User: The target is a DUF1905 domain-containing protein from an Acidimicrobiia bacterium.

Target sequence: MTDRDGGAGYSFSGRLFQTETEAAWVFVGLPAEAADEIAEATTPGRGFGSIRVTARIGSTEWQTSLFPSREFGTYLLPIKRAVRERERIDTGESADVWICLIEQ

Starting nanobody, numbered sequentially: QVQLQESGGGLVQAGGSLRLSCAASGSNVRYNIVTWYRQAPGKQREWVATMISEDDIDYASSVEGRFTLSRDNAKNTVYLQMNSLKPEDTAVYYCNLMVNLKDYWGQGTQVTVSS

Reply: All structures and binding changes here are computed predictions, not measurements.

User: The binder's Asp58 grazes the target's Lys80. Do you think glutamate in its place pushes predicted affinity up or down?

Reply: Neither, it seems. Glutamate rests against Lys80 and hydrogen-bonds to the target's Arg81 and Ala82 backbone, without evident benefit. The starting design remains the current lead.

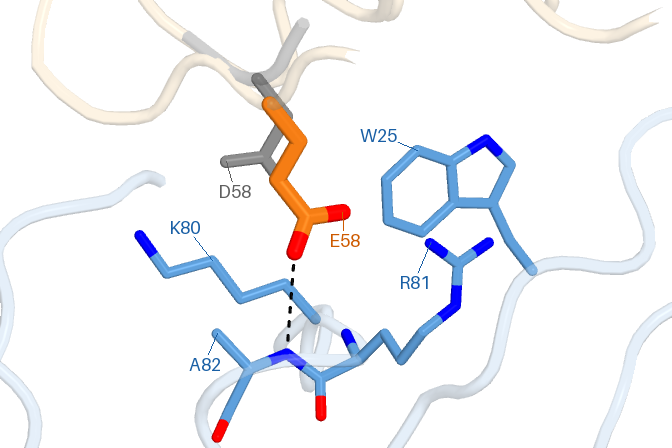
Glutamate in place of Asp58 near Lys80, Arg81 and Ala82, with the old side chain gray, the new orange and target residues blue. Dashes in these pictures mark polar contacts in a single prediction; only those that persist from model to model count as bonds in the text.

User: Does alanine in place of that same Asp58 undermine predicted binding?

Reply: Yes, severely, and no reliable pose emerges. Since glutamate is tolerated, negative charge near the target's Lys80 may matter more than the light contact suggests.

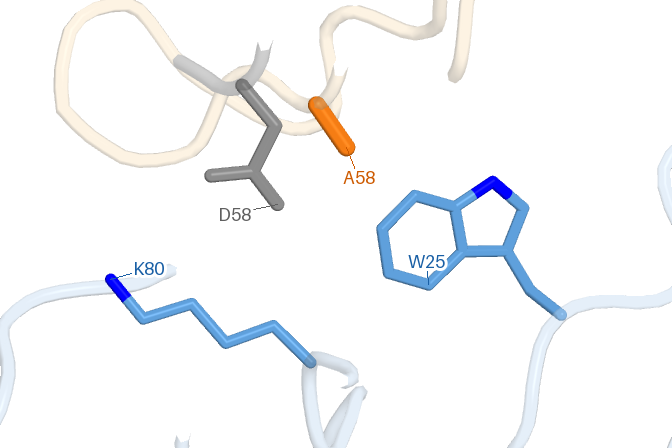
Alanine in place of Asp58, with the target's Trp25 and Lys80.

User: The binder's Arg30 sits near the target's similarly charged Arg46. Which way does predicted affinity move with glycine in its place?

Reply: It stays about level. Glycine only brushes the target's Ser50, so the repulsion it removes is probably minor. The current lead stands.

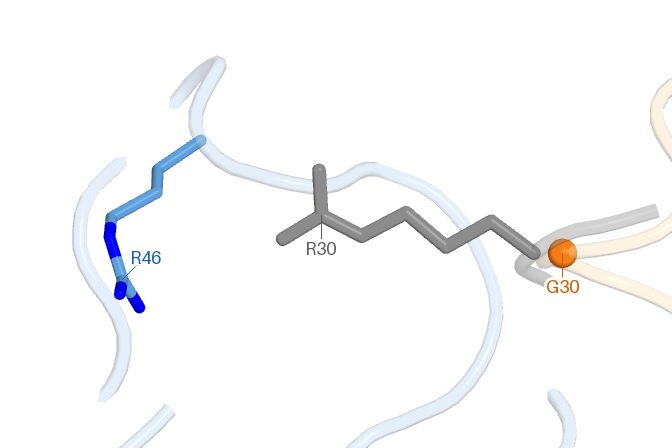
Glycine in place of Arg30, with the target's Arg46.

User: Next come glycine in place of Asn32, alanine for Asp56, leucine for Asn100 and glutamate for Asp103. On the target, Asp56 bonds to Thr64 and Lys80, Asp103 meets Thr21 and Glu22, and the asparagines make glancing contacts. Tighter or looser in the prediction?

Reply: Much looser, with no dependable pose. Losing Asp56's hydrogen bond and salt bridge is a plausible cause, though no swap is isolated.

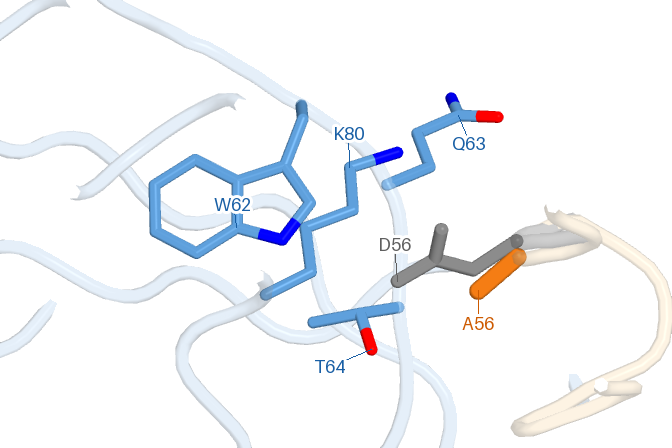
Alanine in place of Asp56, overlaid on the earlier pose near the target's Thr64 and Lys80.

User: The binder's Asn100 skims the target's Pro68 and Arg70. Say whether aspartate in its place raises predicted binding.

Reply: It does, and this becomes the current lead. Aspartate nestles against the target's Ser69, hydrogen-bonding to it and to Arg70's backbone. A charged carboxylate probably accepts these bonds better than an amide.

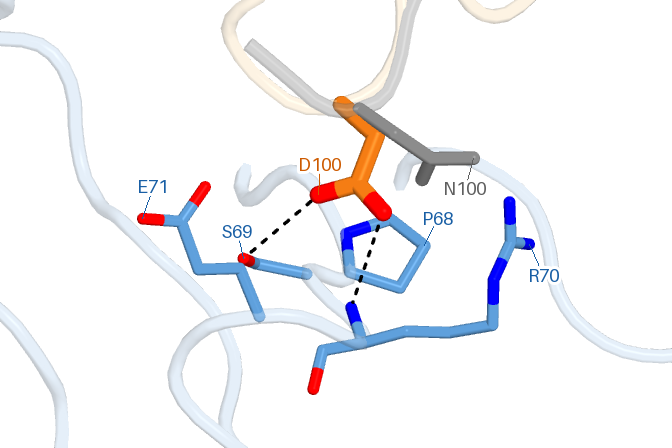
Aspartate in place of Asn100, beside the target's Ser69 and Arg70.

User: Consider serine in place of Arg30, aspartate for Tyr31, threonine for Ser53 and tryptophan for Asp58. Tyr31 covers the target's Gly49 and Ser50, Asp58 now pairs with Lys80, and the others touch lightly. Would you expect affinity to go up or down?

Reply: Far down, and the predicted placement is uncertain. Removing Asp58's charge echoes the alanine variant, but losing Tyr31's ring could also contribute.

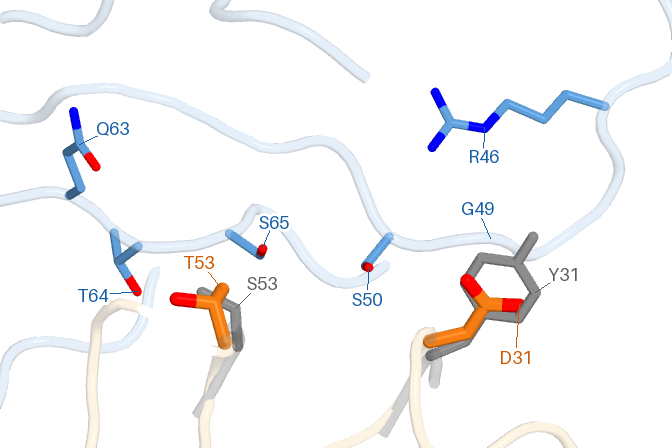
Aspartate in place of Tyr31 and threonine in place of Ser53, near the target's Gly49, Ser50, Thr64 and Ser65.

User: The binder's Ile33 lies against the target's Trp25, Phe27 and Phe67. Does threonine in its place undermine the modelled binding?

Reply: Yes, badly. Threonine only grazes Trp25 and Phe67. The binder's Tyr37 gains a backbone hydrogen bond to the target's Ala23, but Asp58 loses its salt bridge. The aromatic patch likely needs a larger, nonpolar partner.

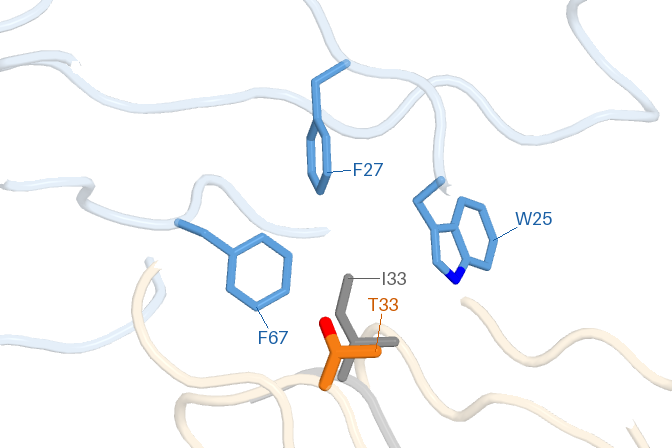
Threonine in place of Ile33, facing the target's Trp25, Phe27 and Phe67.

User: The binder's Leu101 contacts the target's Phe27, Phe72 and Leu76. Where does predicted affinity go with phenylalanine in its place?

Reply: Essentially nowhere, so the current lead stays. The ring adds the target's Thr19, Phe67 and Ser69 but leaves Phe72, while the binder's Ile33 and Met98 lose the target's Trp25. Gains and losses may cancel.

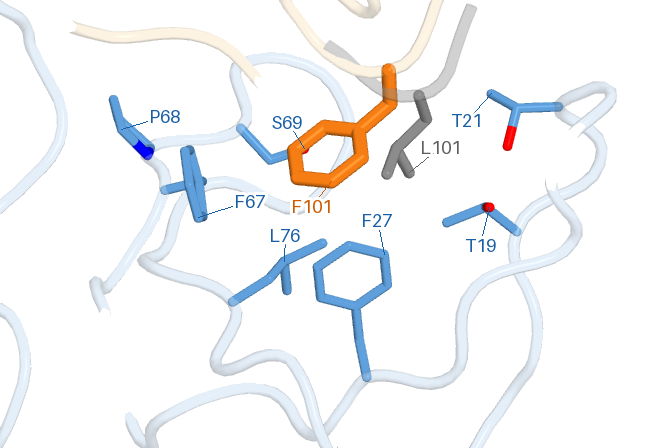
Phenylalanine in place of Leu101, among the target's Thr19, Phe27, Phe67 and Leu76.

User: The binder's Asp100 hydrogen-bonds to the target's Ser69 and Arg70. Is predicted binding tighter or looser with alanine in its place?

Reply: Looser. Alanine makes no lasting contact, and its methyl group cannot accept hydrogen bonds, which likely explains the drop.

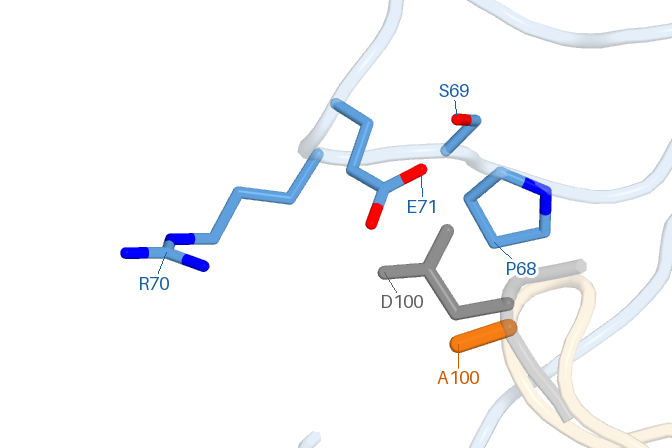
Alanine in place of Asp100, near the target's Ser69 and Arg70.

User: Say whether serine in place of that Asp100 raises predicted binding.

Reply: It doesn't; it lowers it. Serine finds no stable partner, and the binder's Ile33 loses the target's Phe27. Polarity alone seems insufficient without aspartate's reach and charge.

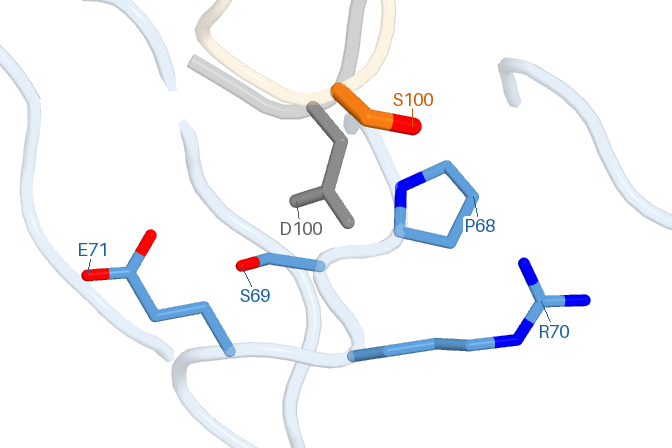
Serine in place of Asp100, near the target's Ser69 and Arg70.

User: Take histidine in place of Tyr31, tyrosine for Asp56, serine for Asp100 and tryptophan for Asp103. The old residues touch target sites including Gly49, Lys80, Ser69 and Thr21, respectively. What is your view: predicted affinity up or down?

Reply: Sharply down, without a trustworthy pose. Serine already hurts alone, and tyrosine cannot replace Asp56's salt bridge, so several losses may combine.

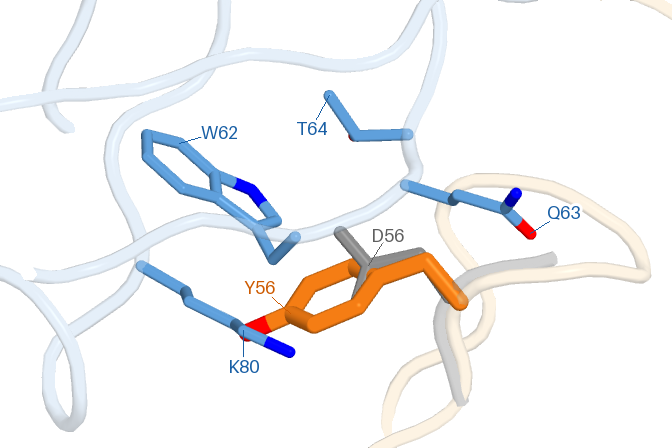
Tyrosine in place of Asp56, overlaid on the earlier pose near the target's Thr64 and Lys80.

User: At those same contacts, do alanine in place of Tyr31, glutamate for Asp56, threonine for Asp100 and glutamate for Asp103 undermine predicted binding?

Reply: Yes, greatly, and the pose is unresolved. Keeping the charges at 56 and 103 is not enough, perhaps because Tyr31's ring and Asp100's carboxylate are gone.

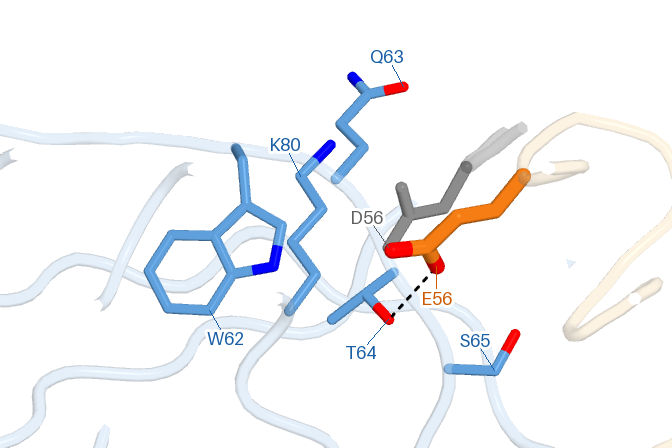
Glutamate in place of Asp56, near the target's Thr64 and Lys80.

User: The binder's Met98 rests on the target's Thr21, Trp25 and Phe27. Which direction does predicted affinity take with leucine in its place?

Reply: Upward, making this the current lead. Leucine keeps Trp25 and Phe27 but drops Thr21, so the contacts alone don't explain the gain. Its branched, less flexible side chain may fit the rings better.

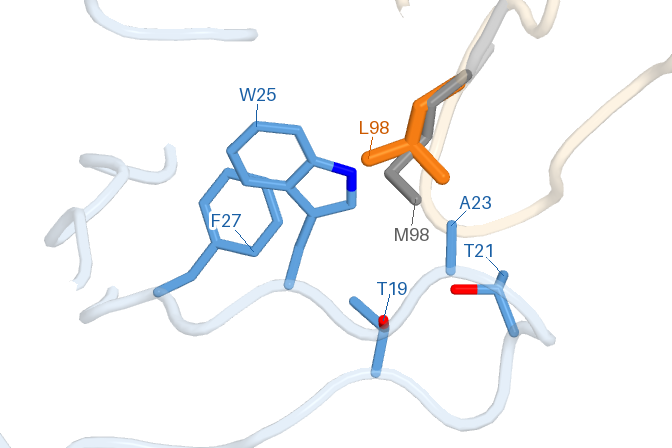
Leucine in place of Met98, beside the target's Thr21, Trp25 and Phe27.

User: Try serine in place of Ile33, asparagine for Asp55, asparagine for Asp100 and phenylalanine for Leu101. Asp55 forms a salt bridge with the target's Arg52, Asp100 holds the Ser69 loop, and the others touch its aromatics. Tighter or looser in the prediction?

Reply: Far looser, with no convincing pose. A small polar residue at 33 and the return of Asn100 are both suspects, given the earlier single swaps.

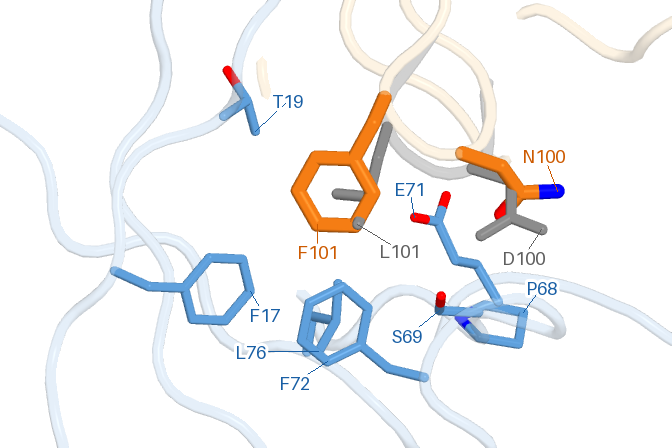
Phenylalanine in place of Leu101 and asparagine in place of Asp100, overlaid on the earlier pose near the target's Ser69, Phe72 and Leu76.

User: Now arginine in place of Tyr31, tyrosine for Asp55, alanine for Leu98 and lysine for Asp103. The old residues' target partners include Gly49, Arg52, Trp25 and Thr21, respectively. Say whether this raises predicted binding.

Reply: It doesn't; it lowers it steeply, leaving the placement uncertain. Alanine probably leaves a gap over the target's Trp25 and Phe27, though any of these swaps could contribute.

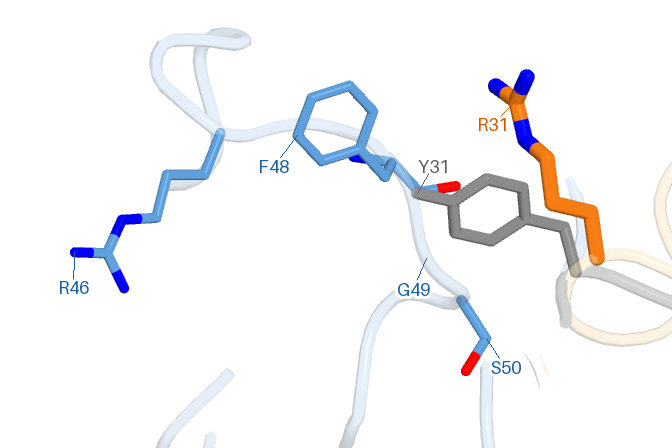
Arginine in place of Tyr31, near the target's Arg46, Gly49 and Ser50.

User: What about methionine in place of Thr50, tryptophan for Asp55, lysine for Asp100 and phenylalanine for Leu101? The old residues meet the target's Trp25, Arg52, Ser69 and Phe72, respectively. Do you expect affinity to rise or fall?

Reply: It is predicted to fall a long way. Methionine keeps Trp25, tryptophan lies against Arg52 without a salt bridge, and phenylalanine again leaves Phe72. Lysine has no persistent contact, so losing Asp100's hydrogen bonds is a likely contributor.

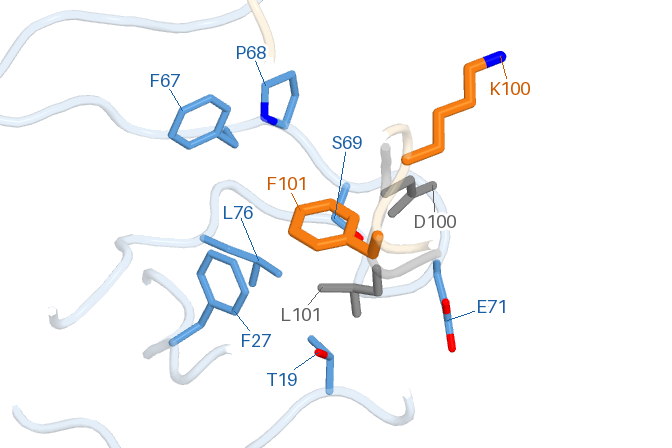
Phenylalanine in place of Leu101 and lysine in place of Asp100, near the target's Phe27, Phe67, Ser69 and Leu76.

User: Does tyrosine in place of Leu101, which touches the target's Phe27, Phe72 and Leu76, undermine predicted binding?

Reply: Yes, heavily. Tyrosine keeps Phe72 but trades Phe27 and Leu76 for the target's Phe17, Thr19 and a hydrogen bond to Gln18's backbone. Phenylalanine is tolerated in an earlier lead, so the hydroxyl may be what displaces the ring.

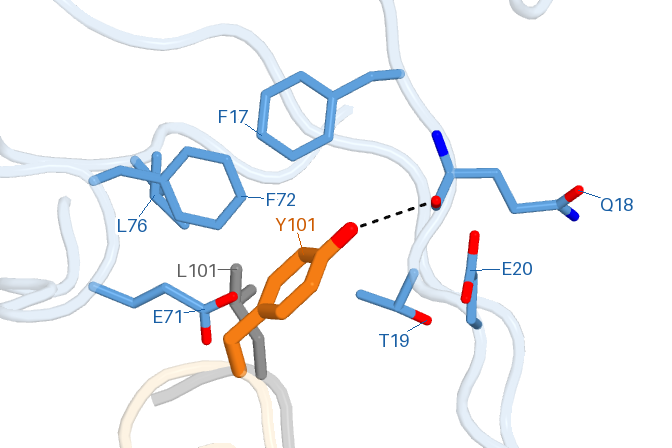
Tyrosine in place of Leu101, near the target's Phe17, Gln18, Thr19 and Phe72.

User: Consider glutamate in place of Arg30, glycine for Asp55, leucine for Ile57 and glutamate for Asp103. On the target, Arg30 brushes Ser50, Asp55 meets Arg52 and Gln63, Ile57 has no regular partner, and Asp103 touches Thr21. Which way does predicted affinity move?

Reply: It holds roughly steady, and the current lead remains. The salt bridges from binder positions 55 and 58 disappear, while Glu103 hydrogen-bonds to the target's Glu22 and Ala23 backbone. That may compensate, despite the nearby like charge of Glu22.

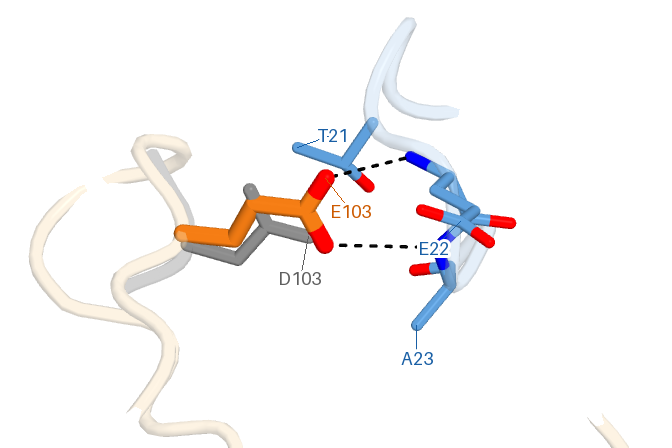
Glutamate in place of Asp103, beside the target's Thr21, Glu22 and Ala23.

User: Take glutamate in place of both Arg30 and Asp103 again, with proline for Asp55, the partner of the target's Arg52, and isoleucine for Leu101, on its Phe27, Phe72 and Leu76. Tighter or looser in the prediction?

Reply: Tighter, giving a new current lead. Proline rests on the target's Gln63, isoleucine meets its Thr19, Glu71 and Phe72, and Glu103 repeats its backbone bonds. The binder's Ser53 gains a hydrogen bond to the target's Ser65. Proline may stiffen its loop helpfully, but no single swap can be credited.

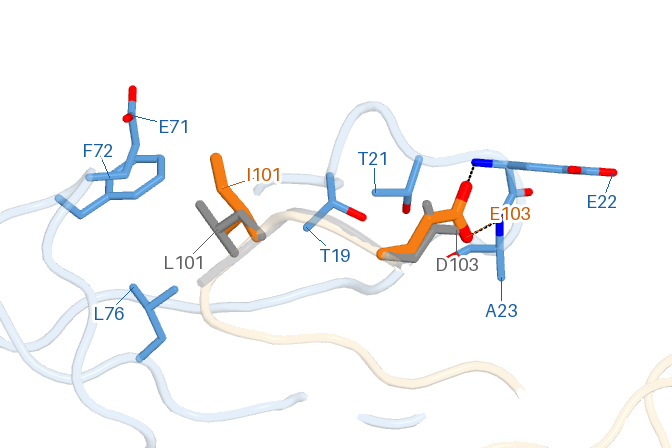
Isoleucine in place of Leu101 and glutamate in place of Asp103, near the target's Thr19, Glu22, Ala23 and Phe72.

User: Which design is best overall, and what does this target want?

Reply: That last variant, carrying Glu30, Pro55, Leu98, Asp100, Ile101 and Glu103. It is predicted to bind far better than the start, with a confidently modelled interface.

Final sequence: QVQLQESGGGLVQAGGSLRLSCAASGSNVEYNIVTWYRQAPGKQREWVATMISEPDIDYASSVEGRFTLSRDNAKNTVYLQMNSLKPEDTAVYYCNLLVDIKEYWGQGTQVTVSS

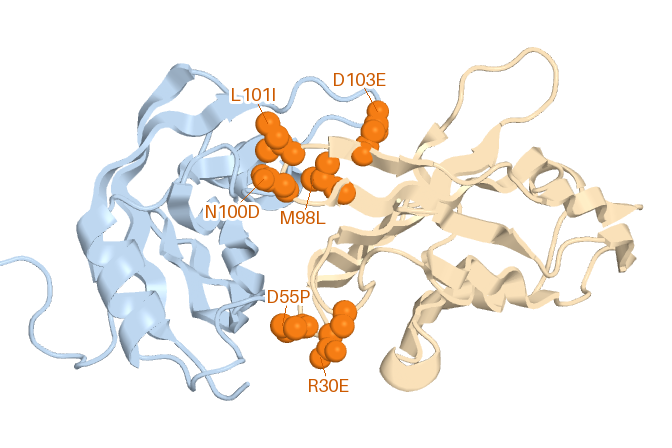
The final complex, target pale blue and binder pale orange, with side chains that differ from the start as orange spheres.

The predictions favor nonpolar side chains over the target's Trp25, Phe27 and Phe67, supplied by the binder's Ile33, Ile52 and Leu98. They favor aspartate at binder position 100 for the target's Ser69 loop, and an acid at 58 facing its Lys80. Position 101 accommodates leucine, isoleucine or phenylalanine, while 30 is permissive and the salt bridge from 55 seems dispensable.

The binder's Tyr31 and Asp56 look worth keeping, though they change only alongside other swaps. Its Arg45 and Glu54 keep salt bridges to the target's Glu22 and Arg52, but are untested. The predictions argue against small polar residues at 33, alanine at 58, tyrosine at 101 and giving up Asp100.